# Refining a nanobody against a sigma-70 region 4 protein

The surface covered by the nanobody was mostly helical. On the target, a hydrophobic patch of isoleucine, leucine and methionine lay among several arginines, with a short loop and an exposed tyrosine nearby. That target was a bacterial RNA polymerase sigma factor 70 region 4 type 2 domain-containing protein.

Target sequence: MSAVIASEAARARMMMEQLPEKQRLAIAFRIDEGMSFREVGEMIGSSESAARVNYFHGIRRLRDLME

Starting nanobody: QVQLQESGGGLVQAGGSLRLSCAASERIPPDYLVGWFRQAPGREREFLAQILWIAGLAYYAESVKDRTTISRDNAKNTVYLEMNNLNADDTGIYFCAAKDSALGDGLSNWAYWGQGTQVTVSS

Here is the predicted structure of the unmutated complex.
Amino acid sequence: MSAVIASEAARARMMMEQLPEKQRLAIAFRIDEGMSFREVGEMIGSSESAARVNYFHGIRRLRDLME
Amino acid sequence: QVQLQESGGGLVQAGGSLRLSCAASERIPPDYLVGWFRQAPGREREFLAQILWIAGLAYYAESVKDRTTISRDNAKNTVYLEMNNLNADDTGIYFCAAKDSALGDGLSNWAYWGQGTQVTVSS
């Protein structure tokens, strides 16, 4: 058996590359770095509410890709 | 209504390990976080780790990151917490909780909580 079997986390990160940049970054900062939505907004140059919206859309698209 | 139930607590020797389970009564929505918290006597509830259900992506509190693992078994609808190298400061009630991952970080945003399981670390 080759070492091609990837963890679900590794597969999720590959799928995240298919997302629009701000959605991908919102997920990464929120989930991998534990940032608040206000902090995510600061990192991606948006408001807190826009960061939450990007996160929401990113997560829904990620869910669809992972199906 | 998701109901969460922790198990696996008890008396553990210092230097030892624990493995806790958190079983959910229903399928956890894919975009939810399931997290572990603990509460030592006289202290506020402390975040330990969380996992995004859909992808198994984990995040850990810095204070326990080096010795803690959160994982989940989708088929069993269960989340696990493993913590190594325990010491007396790890004594407390351990809770699992779940929330919509799009909500903010406040403790009140965690909509579902287990009843907790006691972990006591002996010297």

Residues were numbered sequentially along each chain, not by an antibody scheme. The binder's CDR2 covered the hydrophobic patch and the loop, CDR1 met target Arg63, and CDR3 reached target Arg30, Arg52 and Tyr55. All structures and outcomes came from computational prediction, not from measurement. Each step made replacements in the parent sequence, meaning the best binder up to that point.

## Step 1. Positions 51 and 102

Changing isoleucine 51 to valine and alanine 102 to valine gave a better predicted binder, which became the parent sequence. Position 51, in CDR2, had no steady target contact either way. In CDR3, Val102 kept the backbone hydrogen bond to target Arg52 and traded packing on target Tyr55 for packing on target Arg52 and Phe56. The branched side chain may have filled this space better, but neither replacement was tested alone.

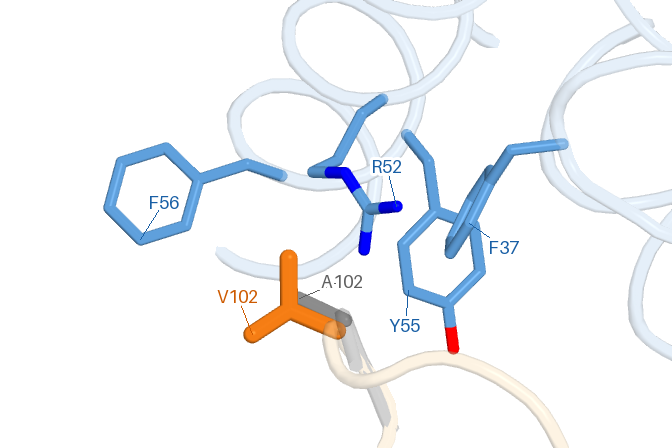
Alanine 102 (gray) to valine (orange), with target Phe37, Arg52, Tyr55 and Phe56 in blue. Each close-up shows one of several predicted models, with close polar atoms joined by dashes; only those that persist from model to model count as bonds in the text.

## Step 2. Position 101

Predicted affinity fell on changing serine 101 to aspartate. The serine had rested against target Tyr55 and hydrogen-bonded to it. Aspartate kept that bond and added a salt bridge to target Arg30, but binder Leu103 lost its backbone hydrogen bond to the same arginine, perhaps outweighing the gain.

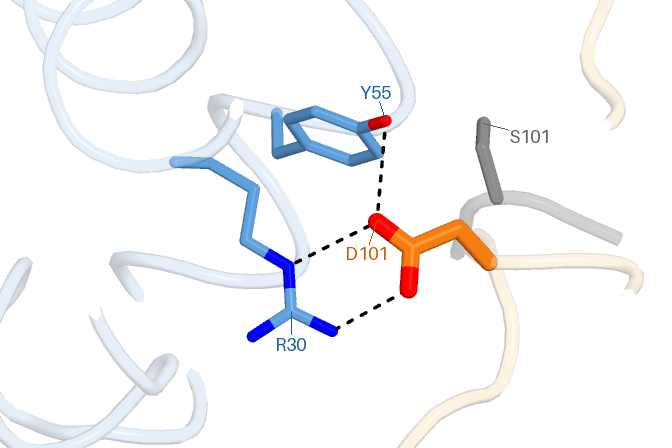
Serine 101 to aspartate, beside target Arg30 and Tyr55.

## Step 3. Position 57

The CDR2 replacement of leucine 57 to arginine underperformed in silico. Leucine had lain against target Ala9, Ala12 and Ile31, whereas arginine formed a salt bridge with target Asp32. The ion pair apparently did not repay the lost nonpolar packing.

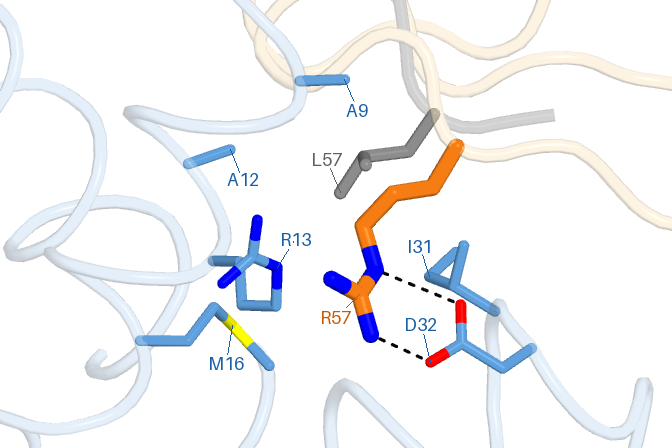
Leucine 57 to arginine, near target Ala9, Ala12, Ile31 and Asp32.

## Step 4. Positions 99 and 101

Together, lysine 99 to methionine and serine 101 to aspartate were predicted to weaken binding. Methionine removed a positive charge near target Arg30 but made no steady contact. Aspartate touched target Tyr55 without the serine's hydrogen bond. As in step 2, binder Leu103 lost its backbone bond to target Arg30, suggesting that aspartate unsettled CDR3, although the methionine's share remained unknown.

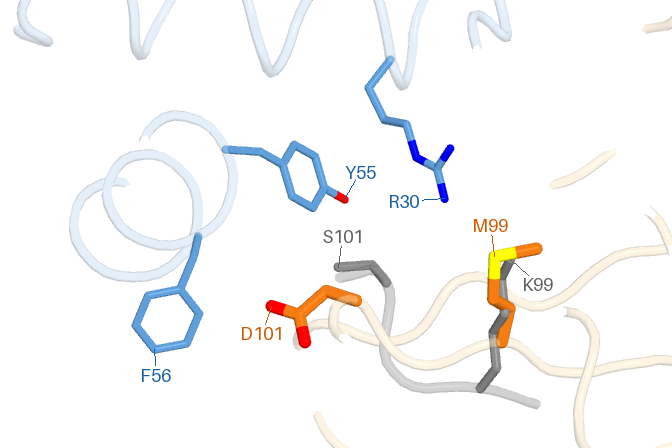
Lysine 99 to methionine and serine 101 to aspartate, with target Arg30, Tyr55 and Phe56.

## Step 5. Position 57

Changing leucine 57 to tyrosine produced a far poorer predicted binder. Tyrosine still met target Ile31 but lost target Ala9 and Ala12. Its long, polar-tipped ring probably fitted this small nonpolar surface badly.

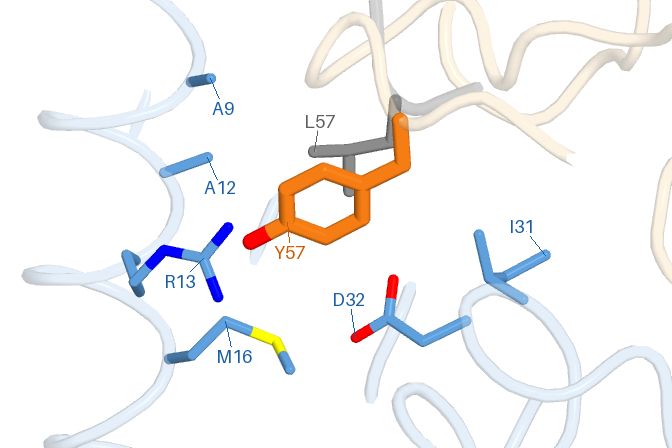
Leucine 57 to tyrosine, near target Ala9, Ala12 and Ile31.

## Step 6. Position 59

With tyrosine 59 to serine, predicted affinity fell sharply. This CDR2 ring had covered target Glu33 and Gly34, where a helix gave way to the loop. Serine instead touched target Asp32 and hydrogen-bonded to the backbone of target Ile31. Glycine leaves the main chain open to a flat ring, a contact that serine was probably too small to reproduce.

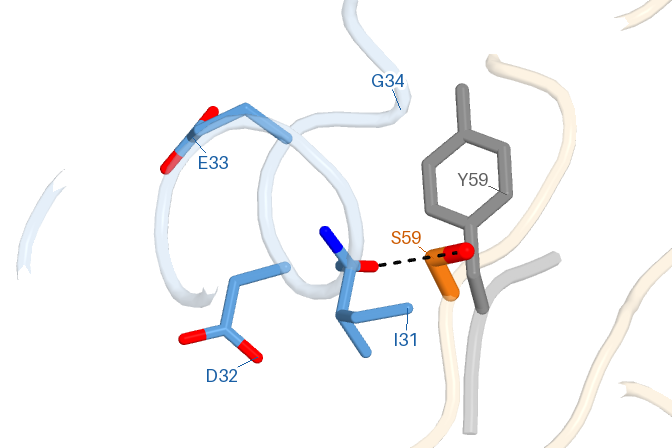
Tyrosine 59 to serine, with target Ile31, Asp32, Glu33 and Gly34.

## Step 7. Position 55

The variant carrying alanine 55 to serine underperformed the parent sequence in silico. In CDR2, alanine had packed against target Glu8, while serine only grazed target Glu8, Ala9, Ala12 and Met66. A hydroxyl is costly to remove from water, and this one may have found no compensating partner.

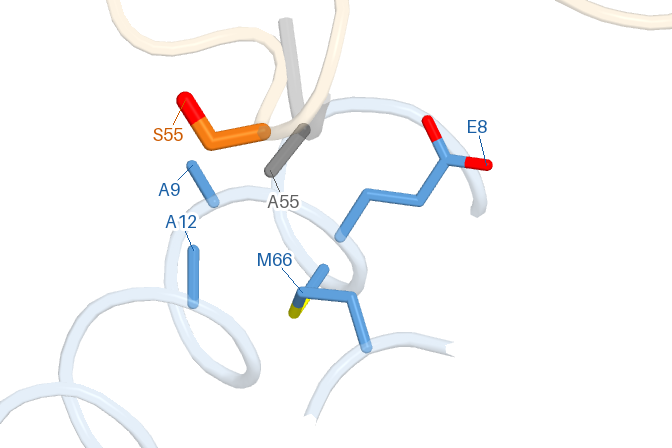
Alanine 55 to serine, among target Glu8, Ala9, Ala12 and Met66.

## Step 8. Positions 52 and 54

Combining leucine 52 to methionine with isoleucine 54 to leucine left predicted affinity about the same, and neither was carried forward. Binder Met52 kept target Ile31 and added target Ile59. Binder Leu54 kept target Leu62 and Arg63 but gave up target Ile59 and Met66. CDR2 seemed to have redistributed its packing without net benefit.

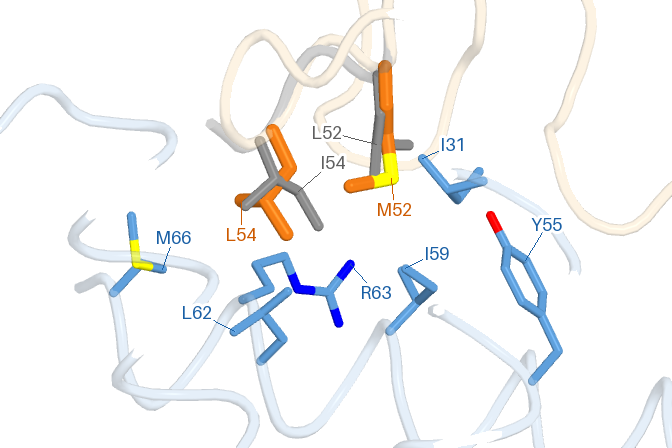
Leucine 52 to methionine and isoleucine 54 to leucine, with target Ile31, Ile59, Leu62, Arg63 and Met66.

## Step 9. Position 30

In CDR1, proline 30 to tyrosine was predicted to strengthen binding, and it joined the parent sequence. Proline had packed only against target Arg63. Tyrosine kept that contact, added a hydrogen bond to the arginine and reached target Ile59. A ring bearing a hydroxyl plausibly suited this border between nonpolar and charged surface.

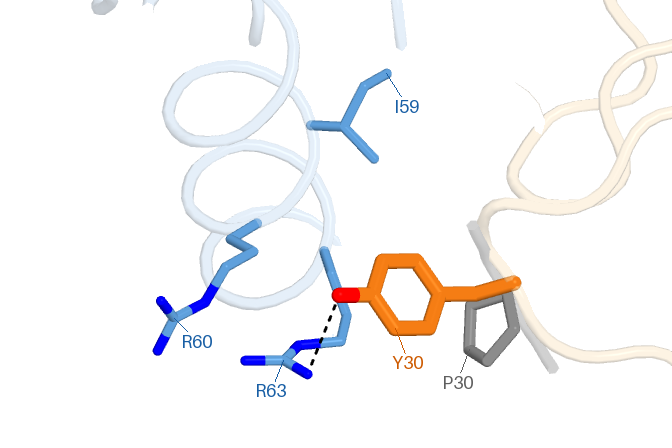
Proline 30 to tyrosine, beside target Ile59, Arg60 and Arg63.

## Step 10. Position 52

Changing leucine 52 to phenylalanine made a much poorer predicted binder. Leucine had sat against target Ile31, but the variant could not be placed reliably on the target. Crowding by the rigid ring was possible, though no contacts were available to show it.

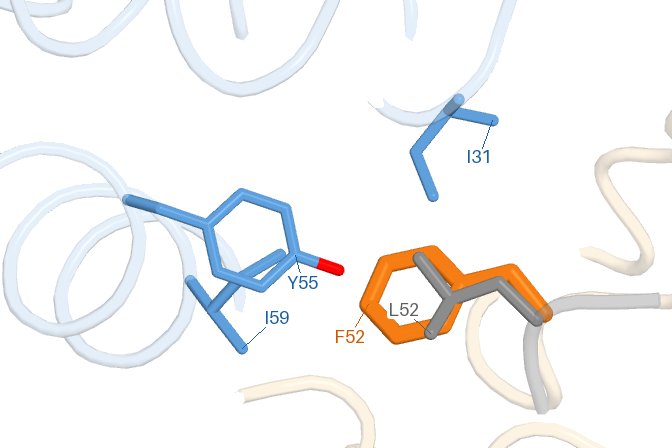
Leucine 52 to phenylalanine, near target Ile31, Tyr55 and Ile59.

## Step 11. Position 101

The replacement of serine 101 to methionine was predicted to weaken binding greatly. Methionine spread over target Tyr55, Phe56 and Ile59 but lost the hydrogen bond to that tyrosine, and binder Ile54 lost contact with target Leu62. Read alongside the aspartate result, this suggested a need for a small, uncharged, hydrogen-bonding residue.

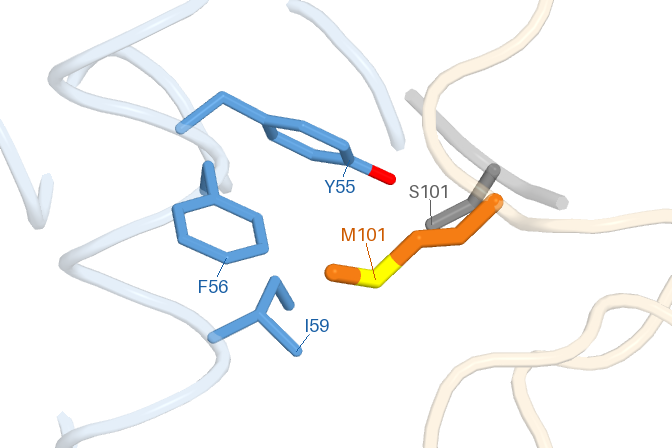
Serine 101 to methionine, with target Tyr55, Phe56 and Ile59.

## Step 12. Position 105

Predicted affinity dropped steeply with aspartate 105 to glycine. The CDR3 aspartate had formed a salt bridge with target Arg30, and glycine made no lasting contact. Loss of the ion pair was the likeliest cause, possibly compounded by a more flexible loop.

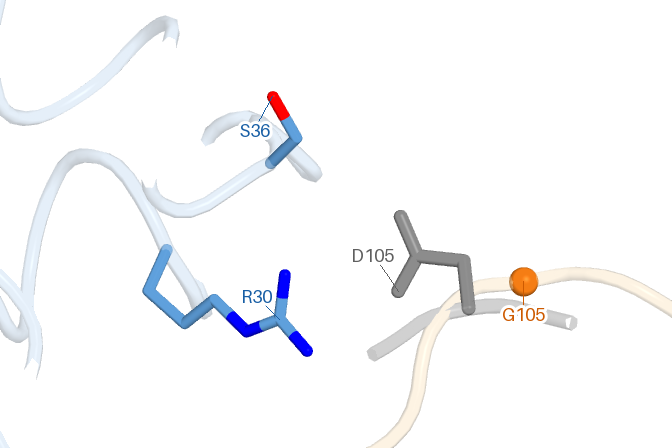
Aspartate 105 to glycine, beside target Arg30 and Ser36.

## Step 13. Positions 31 and 59

A variant with aspartate 31 to phenylalanine and tyrosine 59 to glutamate underperformed severely in silico. The CDR1 aspartate had only brushed target Ile59, while the tyrosine had covered target Glu33 and Gly34. No dependable arrangement of the new complex emerged. Exchanging the ring for a negative charge near acidic target residues may have hurt, but the two replacements could not be separated.

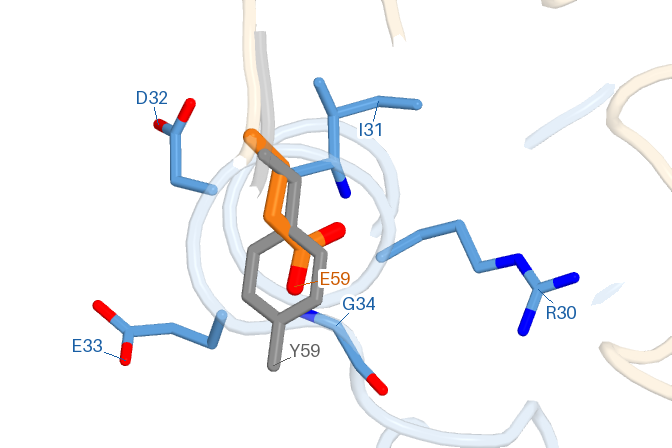
Tyrosine 59 to glutamate, near target Asp32, Glu33 and Gly34.

## Step 14. Positions 57 and 101

Pairing leucine 57 to serine with serine 101 to tryptophan gave a far poorer predicted binder. In the parent sequence, the leucine had touched target Ala9 and Ile31, and the serine had bonded to target Tyr55. The variant's placement was too uncertain to assign contacts. Lost packing at one site, excess bulk at the other, or both could have been responsible.

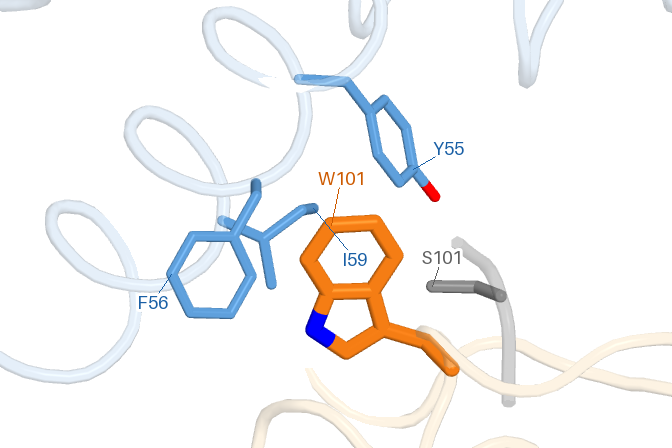
Serine 101 to tryptophan, with target Tyr55, Phe56 and Ile59.

## Step 15. Position 54

With isoleucine 54 to leucine alone, predicted affinity rose, and the parent sequence took up the replacement. Both isomers packed against target Leu62 and Arg63, so their own contacts did not explain the gain. Moving the branch point away from the backbone may have helped neighboring Ala55, which gained contact with target Glu8. The neutral result in step 8 had come in a different binder background, with Met52 and without Tyr30.

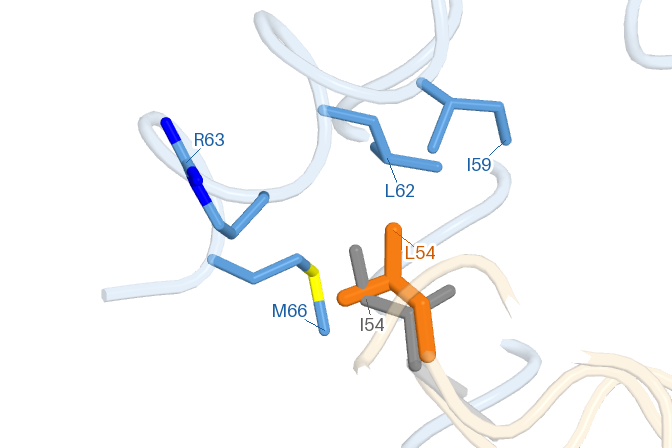
Isoleucine 54 to leucine, among target Ile59, Leu62, Arg63 and Met66.

## Step 16. Position 59

Changing tyrosine 59 to phenylalanine made no appreciable difference in silico, so tyrosine stayed. Both rings lay over target Glu33 and Gly34, implying that the ring mattered more than its hydroxyl.

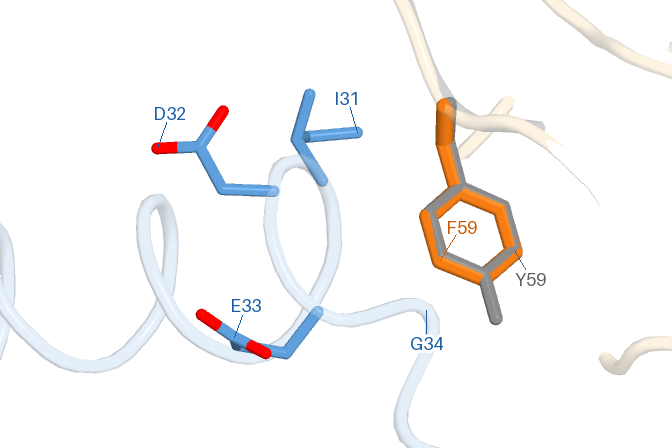
Tyrosine 59 to phenylalanine, beside target Glu33 and Gly34.

## Step 17. Positions 57 and 102

Made together, leucine 57 to phenylalanine and valine 102 to tryptophan were predicted to weaken binding. Phenylalanine kept target Ala9 and Ile31 and added target Ala12, Arg13 and Met16. Tryptophan engaged target Arg52 more extensively but left target Tyr55, and binder Ala55 lost target Glu8. The added bulk may have shifted the loops, though neither replacement could be blamed alone.

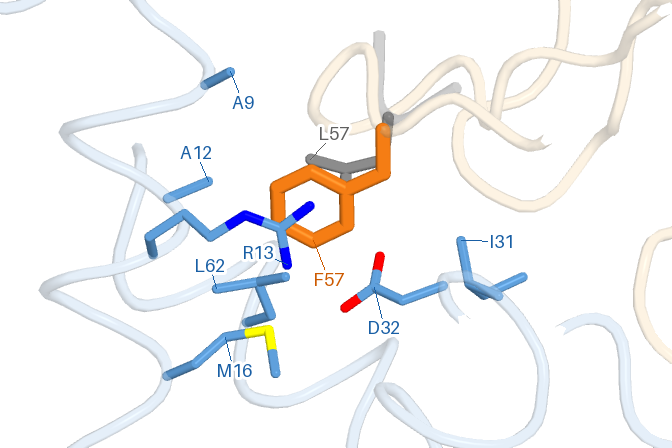
Leucine 57 to phenylalanine, with target Ala9, Ala12, Arg13, Met16 and Ile31.

## The resulting design

The best design carried proline 30 to tyrosine, isoleucine 51 to valine, isoleucine 54 to leucine and alanine 102 to valine. It far outperformed the starting nanobody in silico, and its interface was predicted with confidence.

Final sequence: QVQLQESGGGLVQAGGSLRLSCAASERIPYDYLVGWFRQAPGREREFLAQVLWLAGLAYYAESVKDRTTISRDNAKNTVYLEMNNLNADDTGIYFCAAKDSVLGDGLSNWAYWGQGTQVTVSS

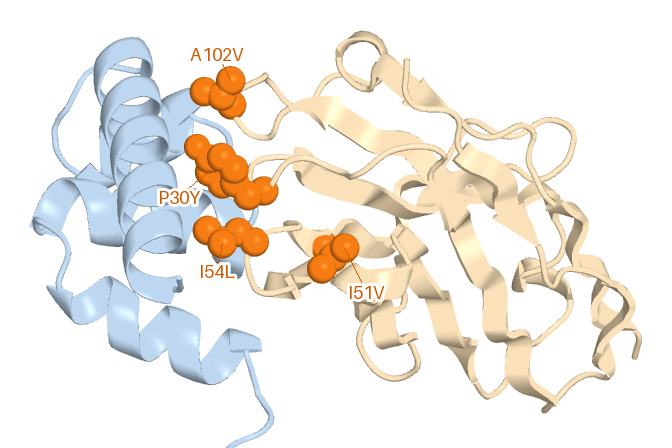
The whole final complex, with the target pale blue, the binder pale orange and side chains that differ from the start as orange spheres.

## What the predictions favored

In CDR2, the predictions favored medium-sized aliphatic side chains: Leu52 on target Ile31, Leu54 on target Leu62 and Arg63, and Leu57 on target Ala9 and Ile31. They also favored an aromatic ring at binder position 59 and a small nonpolar residue at 55, beside target Glu8, which formed a salt bridge with framework Arg72. In CDR1, Tyr30 offered both packing and a hydrogen bond to target Arg63.

In CDR3, the preferred contacts were largely polar. Ser101 bonded to target Tyr55, the Val102 backbone to target Arg52, and both Asp105 and the Leu103 backbone to target Arg30.

The modelled results argued against phenylalanine at binder position 52, serine at 55, arginine or tyrosine at 57, losing the ring at 59, charge or bulk at 101, and removing the carboxylate at 105. Extra contacts were generally not favored when they displaced the existing hydrogen bonds or nonpolar packing.